Nanobody mutations against a putative methylmalonyl-CoA epimerase

The target is a putative methylmalonyl-CoA epimerase from the Terrabacteria group, and the binder is a nanobody; residues are counted straight along each chain.

Target sequence: MFDAQRVVQIGVVVKNLDEAMQYYAENFGMGPFALMDSDVAAANYYGQRRPQHNRIALCRLGPVVFELIECLSGDCVHADYLKEHGEGVDHICFQVDNLEEEIKAFEARGFRYIEGDEREGFAYIDGDKVGGMKIEMVDYDMMAFYEKLLEEQNEGKE

Starting nanobody: QVKLEESGGGLVQAGGSLRLSCAASGSIDYLLTMGWFRQAPGKEREFVADINLNDGDTYYADSVKGRFTIYRDNYKNTVYLQMNSLKPEDTAVYYCNAFDPLRRTNYWGQGTQVTVSS

Modelled complex:
Amino acid sequence: MFDAQRVVQIGVVVKNLDEAMQYYAENFGMGPFALMDSDVAAANYYGQRRPQHNRIALCRLGPVVFELIECLSGDCVHADYLKEHGEGVDHICFQVDNLEEEIKAFEARGFRYIEGDEREGFAYIDGDKVGGMKIEMVDYDMMAFYEKLLEEQNEGKE
Amino acid sequence: QVKLEESGGGLVQAGGSLRLSCAASGSIDYLLTMGWFRQAPGKEREFVADINLNDGDTYYADSVKGRFTIYRDNYKNTVYLQMNSLKPEDTAVYYCNAFDPLRRTNYWGQGTQVTVSS
Repeated sequence: MFDAQRVVQIGVVVKNLDEAMQYYAENFGMGPFALMDSDVAAANYYGQRRPQHNRIALCRLGPVVFELIECLSGDCVHADYLKEHGEGVDHICFQVDNLEEEIKAFEARGFRYIEGDEREGFAYIDGDKVGGMKIEMVDYDMMAFYEKLLEEQNEGKE
Repeated sequence: QVKLEESGGGLVQAGGSLRLSCAASGSIDYLLTMGWFRQAPGKEREFVADINLNDGDTYYADSVKGRFTIYRDNYKNTVYLQMNSLKPEDTAVYYCNAFDPLRRTNYWGQGTQVTVSS
């Protein structure tokens, strides 16, 4: 039961994560950013296991998480976006209760499940690309994930 | 933090079988998957198979599907790769891999050589 009111994240692909973080922090007061170096040897990409290495920055943006993604190497849908469009809004993310059921429901409507891992609790679907964006679904509390990652990052600095 | 110890490699005739083992120790509570990659001389490392440590779900590369079987022993935090109907193109160093989804980080074993003679 997909609910568009459960928007939890906006994702943006950038060429340089450090410059993007500085831009948003200095011009709009966005932050603090929680950083993640995502090096996945066997990500699920169009039904195949492929390596992906991304740098990711997360911050709070009102009721949602703002995600900046820099693709370093490998195969991922964000790298595909960058190659086709340059920098931009890659996806909007929604929280769902049953990820596997929602994936199946969207596939029955002609969407494609292009990247994700139901055990990690995330999935990207792609349809007609109206507006150039993908739709992401997660089955976990995205804000709580950001807060935990930021807390762990700050504890390491103490 | 996570230590992976592989064993079971060796030399085998085409059509033969081998079983690889990988034991995980250390801070293993957060691991989501364990699996195997391989690298032949002059080639890039490639995915072979993995298993989800929570539900036992498995996934195989097309080149090994039907010939290789991955499975685990929960008591020993050990994953096995049964390799049947081996071909010369299966010759490679086989690396155990474990994935930590919290940090999105991979751990690797030292590698074990598998050589399939024609």

Every structure and every verdict on binding here comes from computation, and nobody has measured any of it.

Trial 1 makes one mutation, L32->Y, in CDR1 of the starting nanobody, which serves as the first parent sequence. The change is predicted to weaken binding severely, so the parent sequence stays as it is. In the parent, L32 rests against R119 and E120 in a loop of the target. With Y32 the model no longer settles on a trustworthy placement, so there are no new contacts to read. Perhaps a rigid aromatic ring fits poorly where the smaller, flexible leucine sits.

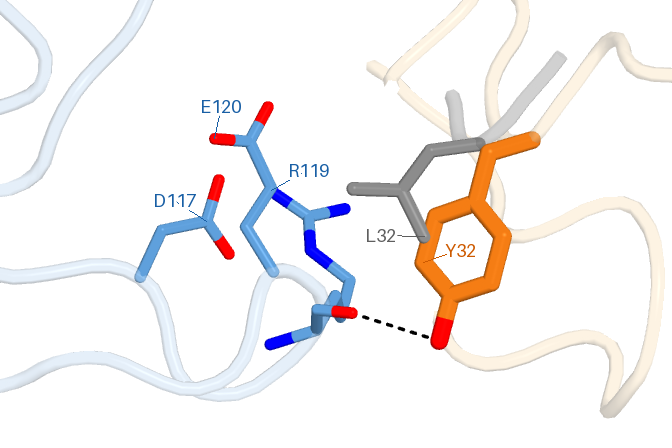
Close-up of L32->Y, with the old side chain in gray, the new one in orange and the target's D117, R119 and E120 in blue. Throughout, dashed lines are the polar contacts of just the one model drawn; some don't hold up in repeat predictions, and the text doesn't count them.

Trial 2 combines D50->G and D57->S in CDR2 with L102->Y in CDR3. Together they are expected to reduce affinity drastically, and the parent sequence is kept. D50 forms a salt bridge with the target's R49, and D57 forms one with its R119, while L102 has no steady contact with the target. The variant yields no reliable complex. Glycine and serine carry no charge, so losing two partners for the target's arginines is a likely part of the problem, but the share owed to L102->Y can't be separated.

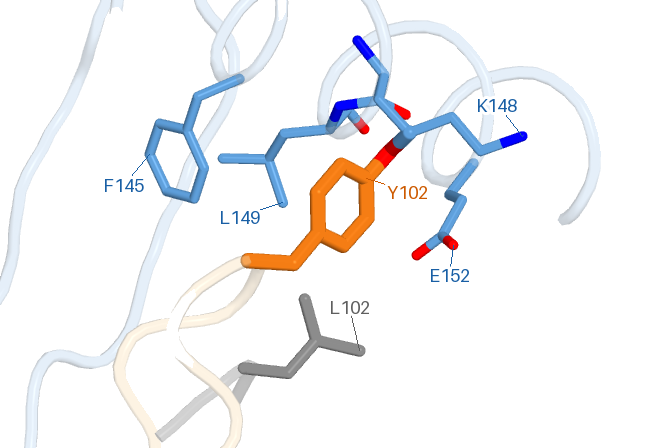
Close-up of L102->Y, one of the three mutations in trial 2, with the target's F145, K148, L149 and E152.

Trial 3 tests L102->V alone, in CDR3. Binding is again predicted to weaken by a wide margin, and the parent sequence doesn't change. This is a puzzling result: valine is only slightly smaller than leucine and just as greasy, and L102 has no steady partner on the target. Even so, the modelled complex loses its definite arrangement. The contacts don't explain why.

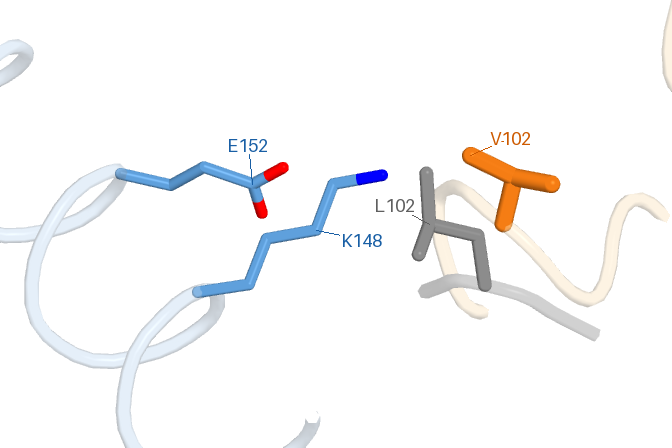
Close-up of L102->V, with the target's K148 and E152.

Trial 4 pairs D50->T in CDR2 with P101->E in CDR3. The pair is expected to reduce affinity greatly, so the parent sequence carries on unaltered. Before the change, D50 bridges to the target's R49 and P101 lies against its E120. Afterwards the prediction offers no dependable interface. Both mutations run against the local charges, since threonine can't pair with R49 as an acid does and a glutamate at 101 would bring a second negative charge towards E120. That is a plausible reason, though the trial doesn't show which mutation matters more.

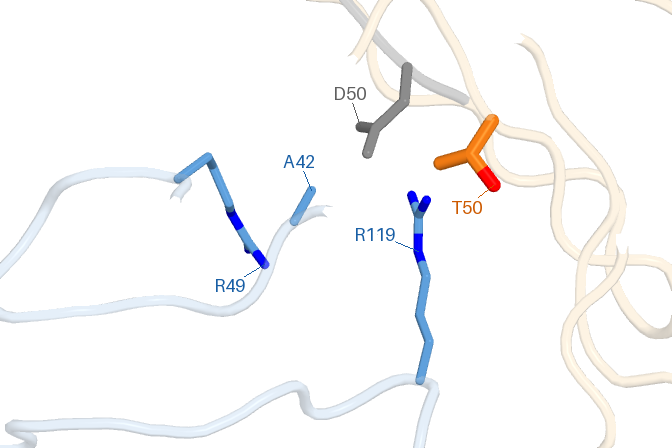
Close-up of D50->T from trial 4, with the target's A42, R49 and R119.

Trial 5 changes three contact residues at once: D55->F and Y59->L in CDR2, and F99->Y in CDR3. The outcome is a large predicted loss of binding, and the parent sequence remains in place. D55 touches the target's R119 and forms a salt bridge with it. Y59 lies against R49 and its side chain hydrogen-bonds to the backbone of G47, while F99 covers V40. None of these contacts can be traced in the variant, which has no convincing placement. Phenylalanine and leucine can't replace the charge of D55 or the hydroxyl of Y59, which may be why the set fails, but no single mutation can be blamed.

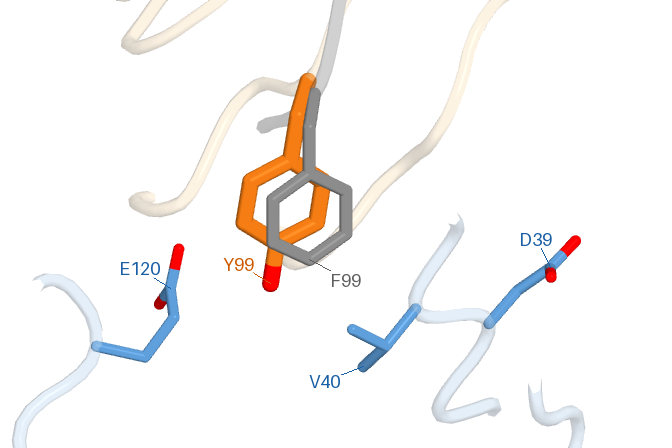
Close-up of F99->Y, one of the three mutations in trial 5, with the target's D39, V40 and E120.

Trial 6 makes the single mutation D50->E in CDR2. It is predicted to leave binding about where it was, and the parent sequence is retained. D50 holds the target's R49 through a salt bridge, and E50 holds the same arginine in the same way. Glutamate has the same negative charge on a slightly longer side chain, which probably explains why so little changes.

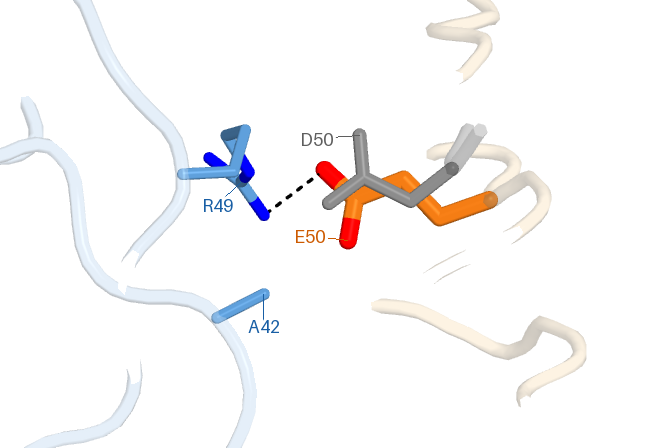
Close-up of D50->E, with the target's A42 and R49.

Trial 7 joins N52->W in CDR2 to N97->E in CDR3. Affinity is expected to drop steeply, and the parent sequence is left alone. Neither asparagine does much in the parent: N52 only grazes the target's R119, and N97 only grazes its A41. With both replaced, the model can't place the nanobody with any confidence. Such slight contacts don't account for so large a loss, and the trial doesn't separate the bulky tryptophan from the added acid.

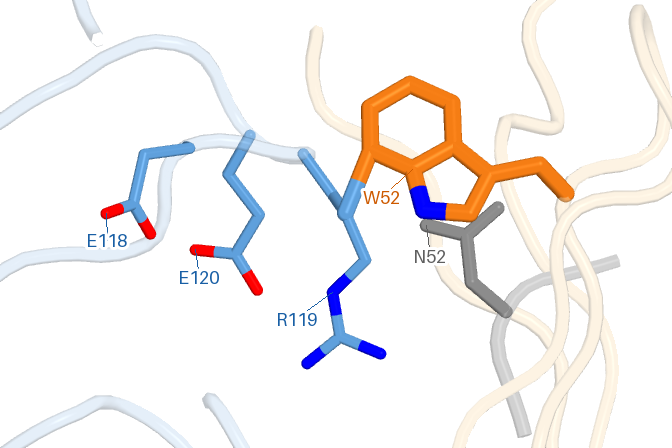
Close-up of N52->W from trial 7, with the target's E118, R119 and E120.

Trial 8 makes the single mutation N106->G in CDR3. It is predicted to weaken binding heavily, so the parent sequence holds. The side chain of N106 hydrogen-bonds to the backbone of the target's D39 and A41, and also rests against A41. The variant has no well-defined interface. Glycine has no side chain with which to make these bonds, and that is the likeliest reason for the loss.

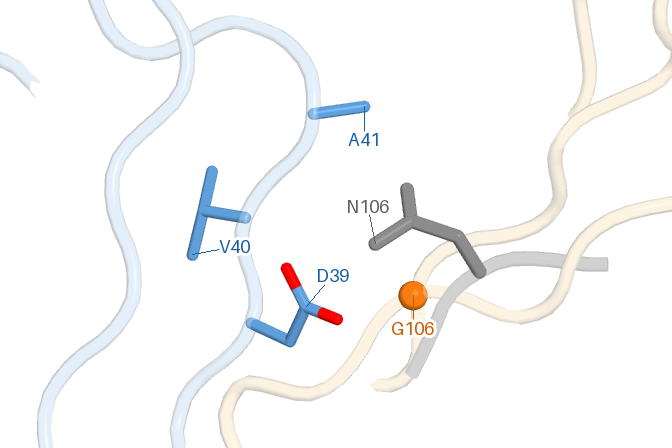
Close-up of N106->G, with the target's D39, V40 and A41.

Trial 9 brings back L32->Y in CDR1, now together with N97->I in CDR3. The double mutant is expected to reduce affinity severely, and the parent sequence is unchanged. L32 is in contact with the target's R119 and E120, whereas N97 has only a fleeting contact with A41. Once more no clear complex emerges. L32->Y does equal harm by itself in trial 1, so this result says little about isoleucine at 97.

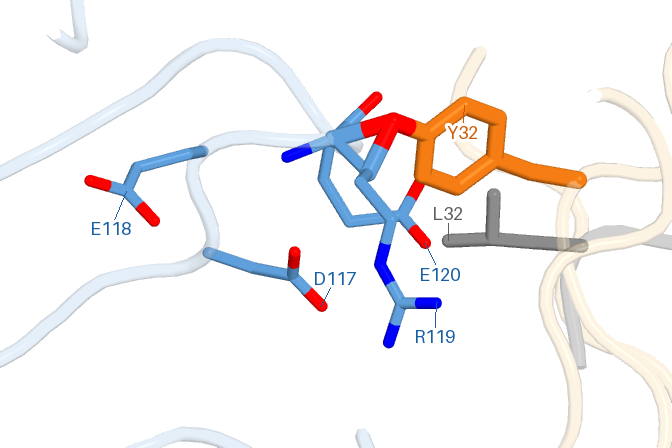
Close-up of L32->Y from trial 9, with the target's D117, E118, R119 and E120.

Trial 10 makes the single mutation T105->N in CDR3. This one is predicted to strengthen binding, and the variant becomes the new parent sequence. T105 only grazes the target's D39, and N105 comes lightly near both D37 and D39. An amide may suit this pair of acids a little better than threonine does, but contacts this light explain the gain only in part.

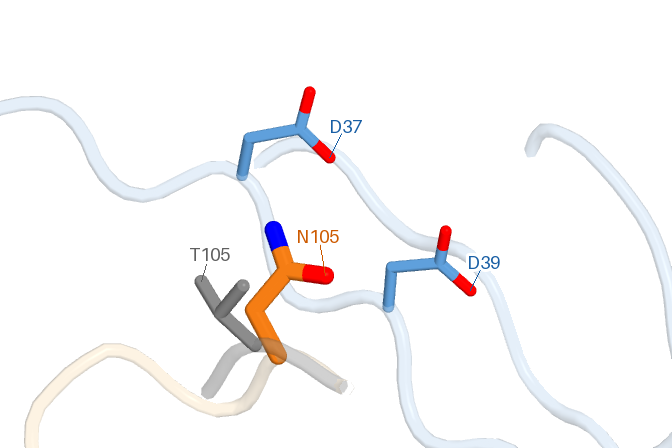
Close-up of T105->N, with the target's D37 and D39.

Trial 11 makes the single mutation R104->W in CDR3 of the new parent sequence. It is expected to reduce affinity very strongly, and is not carried forward. R104 is a busy residue: it lies along the target's M36, S38 and V40, hydrogen-bonds to S38, and forms a salt bridge with E120, while its backbone hydrogen-bonds to the backbone of D39. The tryptophan variant has no interface that can be trusted. Tryptophan has surface to offer but no positive charge for E120, which probably counts against it.

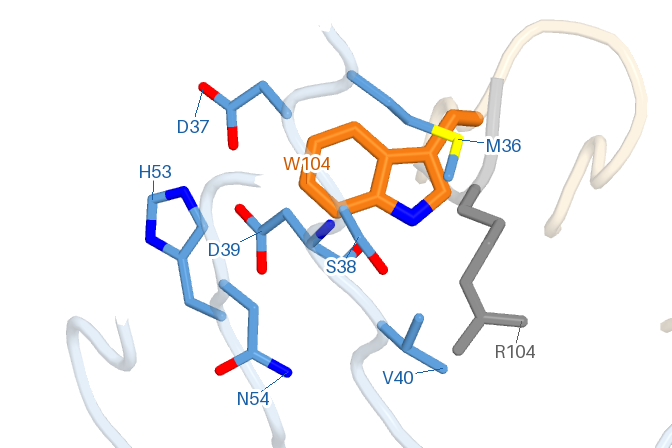
Close-up of R104->W, with the variant laid onto the earlier design's pose, showing the target's M36, D37, S38, D39, V40, H53 and N54.

Trial 12 combines D50->Q in CDR2 with R104->Y in CDR3. The predicted loss of binding is again large, and the parent sequence stands. D50 is the salt-bridge partner of the target's R49, and R104 makes the same set of contacts with the strand from M36 to V40 and with E120. No firm arrangement survives. Both replacements are uncharged, so two salt bridges would go at once, which fits the result without dividing it between the two positions.

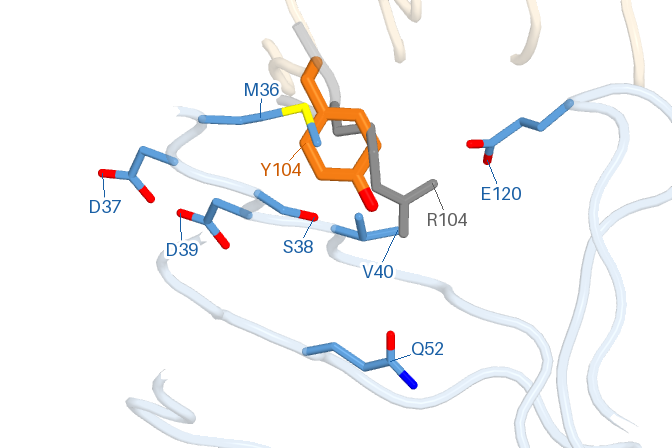
Close-up of R104->Y from trial 12, with the variant laid onto the earlier design's pose, showing the target's M36, D37, S38, D39, V40, Q52 and E120.

Trial 13 makes three mutations: L32->R in CDR1, D55->E in CDR2 and N97->D in CDR3. As a set they are predicted to strengthen binding, and the triple mutant becomes the parent sequence. R32 still touches the target's R119, and it adds a salt bridge with D139 and a side-chain hydrogen bond to the backbone of E118. Other changes look unhelpful. E55 gives up the salt bridge that D55 has with R119, and both it and D57 now lie near the like-charged E100. R104 loses touch with M36, N106 loses its bond to D39, and D97 has no steady contact. The new partners of R32 may outweigh these losses, but the trial doesn't isolate any one mutation.

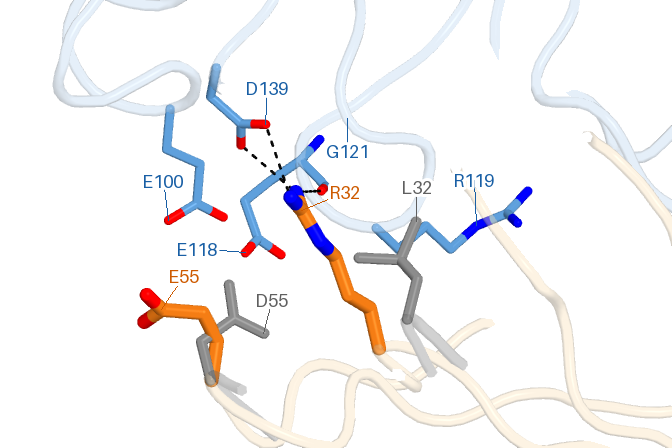
Close-up of L32->R and D55->E, with the old binder laid onto the new pose, showing the target's E100, E118, R119, G121 and D139.

Trial 14 puts leucine back in CDR1 with R32->L and adds N52->Y in CDR2. The pair is expected to enhance affinity, and it is carried forward as the parent sequence. L32 regains its place against the target's R119 and E120, at the cost of the bonds R32 makes to D139 and E118. N52 has a hydrogen bond to E118, while Y52 hydrogen-bonds to R49 and D117 and lies against D117 and R119. Nearby, E55 and D57 move away from E100, and each forms a salt bridge with R119. Tyrosine offers both a ring and a hydroxyl, which suits this mixed surface and may help explain the gain, though the return of L32 could contribute too.

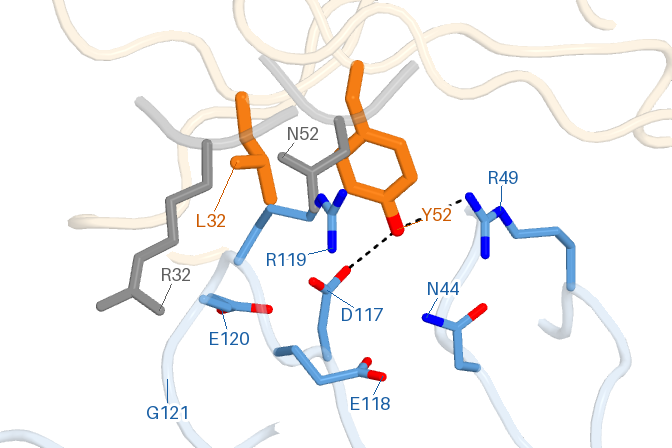
Close-up of R32->L and N52->Y, with the target's N44, R49, D117, E118, R119, E120 and G121.

Trial 15 makes two mutations in CDR2, Y52->S and D57->F. They are predicted to weaken binding greatly, and the parent sequence is kept. Here the modelled contacts can still be read. S52 touches R119 but loses the hydrogen bonds to R49 and D117, and F57 lies against R119 where D57 has a salt bridge. E55 also lets go of R119, and P101 leaves E120. Serine is small and phenylalanine has no charge, so a looser hold on R119 is a reasonable explanation for the pair as a whole.

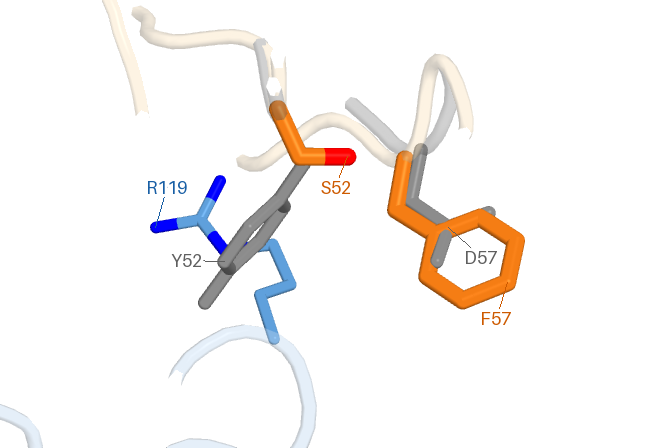
Close-up of Y52->S and D57->F, with the old binder laid onto the new pose, showing the target's R119.

Trial 16 changes one residue in each CDR: L32->Q, Y52->N and F99->L. The expected fall in affinity is large, so nothing is carried forward. In the parent, L32 covers R119 and E120, Y52 bonds to R49 and D117, and F99 lies against V40 and E120. The variant has no dependable placement. Asparagine at 52 is also present in the earlier parent sequences, so Y52->N seems unlikely to explain the collapse by itself. The trial leaves open how much comes from the polar glutamine or from the loss of the ring at 99.

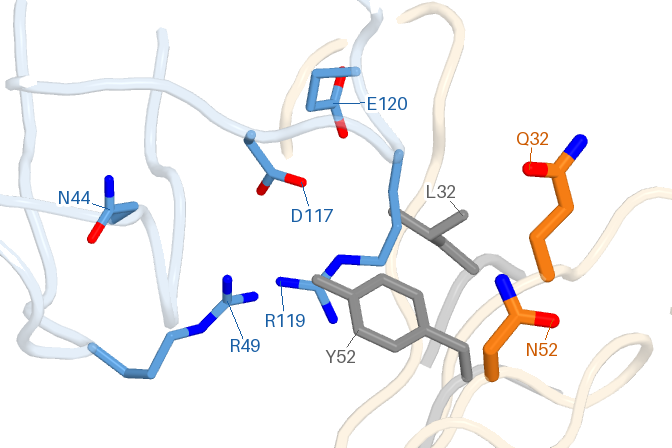
Close-up of Y52->N and L32->Q from trial 16, with the target's N44, R49, D117, R119 and E120.

Trial 17 combines Y52->E in CDR2 with P101->N in CDR3. Binding is predicted to weaken, plainly but less than in the heaviest losses, and the parent sequence is retained. E52 comes only lightly near R119 and has none of Y52's bonds to R49 and D117. N101 has just a loose contact with E120 and F145. E55 loses its salt bridge with R119, and F47 loses A42. The binder's Y30 does gain contacts with the target's K148 and E152, but they don't appear to make up the difference. An acid at 52 may be unwelcome beside D117, although the two mutations can't be told apart.

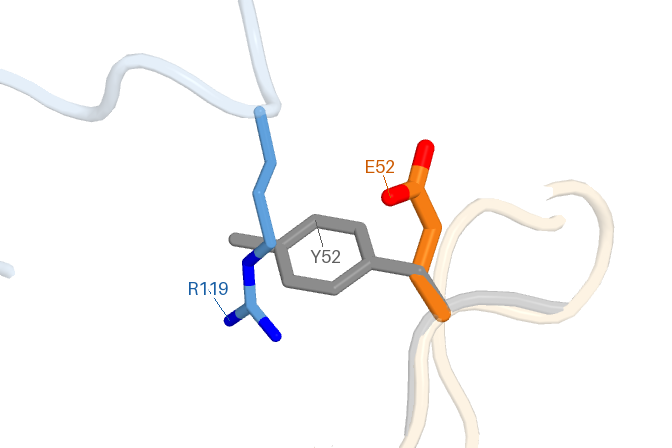
Close-up of Y52->E from trial 17, with the old binder laid onto the new pose, showing the target's R119.

The best design overall is therefore the one from trial 14. It differs from the starting nanobody by N52->Y, D55->E, N97->D and T105->N, and its predicted binding is far stronger.

Final nanobody: QVKLEESGGGLVQAGGSLRLSCAASGSIDYLLTMGWFRQAPGKEREFVADIYLNEGDTYYADSVKGRFTIYRDNYKNTVYLQMNSLKPEDTAVYYCDAFDPLRRNNYWGQGTQVTVSS

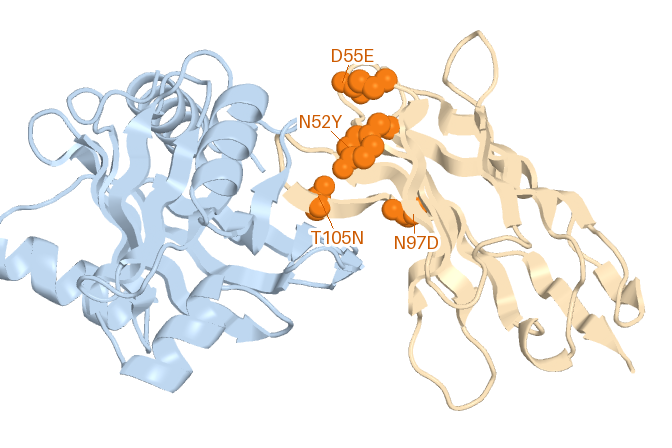
The whole final complex, with the target in pale blue, the binder in pale orange and the side chains that differ from the start as orange spheres.

What the predictions favor on this target is, first, a set of acids in CDR2 facing two arginines. Position 50 needs a negative charge for R49, and aspartate and glutamate serve about equally well. Glycine, threonine and glutamine appear there only in failing combinations. Positions 55 and 57 do best as acids that reach R119. Glutamate at 55 belongs to the best design, while phenylalanine at either position comes only with large losses, always alongside other mutations.

Position 52, between these acids, favors tyrosine, which can bond to R49 and D117 and cover R119. Tryptophan, serine and glutamate there all come in losing sets. In CDR1, position 32 favors leucine against R119 and E120. Tyrosine fails there even alone, and arginine is tolerated in one improving set.

In CDR3, position 104 wants arginine, whose charge answers E120 while its length follows the strand from M36 to V40; tryptophan alone is enough to undo the complex. Position 106 needs a side chain that can hydrogen-bond to the target's backbone near A41, so glycine is a poor choice. Asparagine at 105 gives a gain by itself. L102 is best left alone, although its contacts don't say why. The aromatic residues F99 and Y59, along with F37, F47 and W108 in the framework, cover V40, A41, A42 and R49, and the predictions give no reason to replace them.

The main things to avoid are removing the acids that face R49 and R119, taking the positive charge away from position 104, and bringing new acids close to D117 or E120. This last point is the least certain, because it rests only on mutations tested in pairs.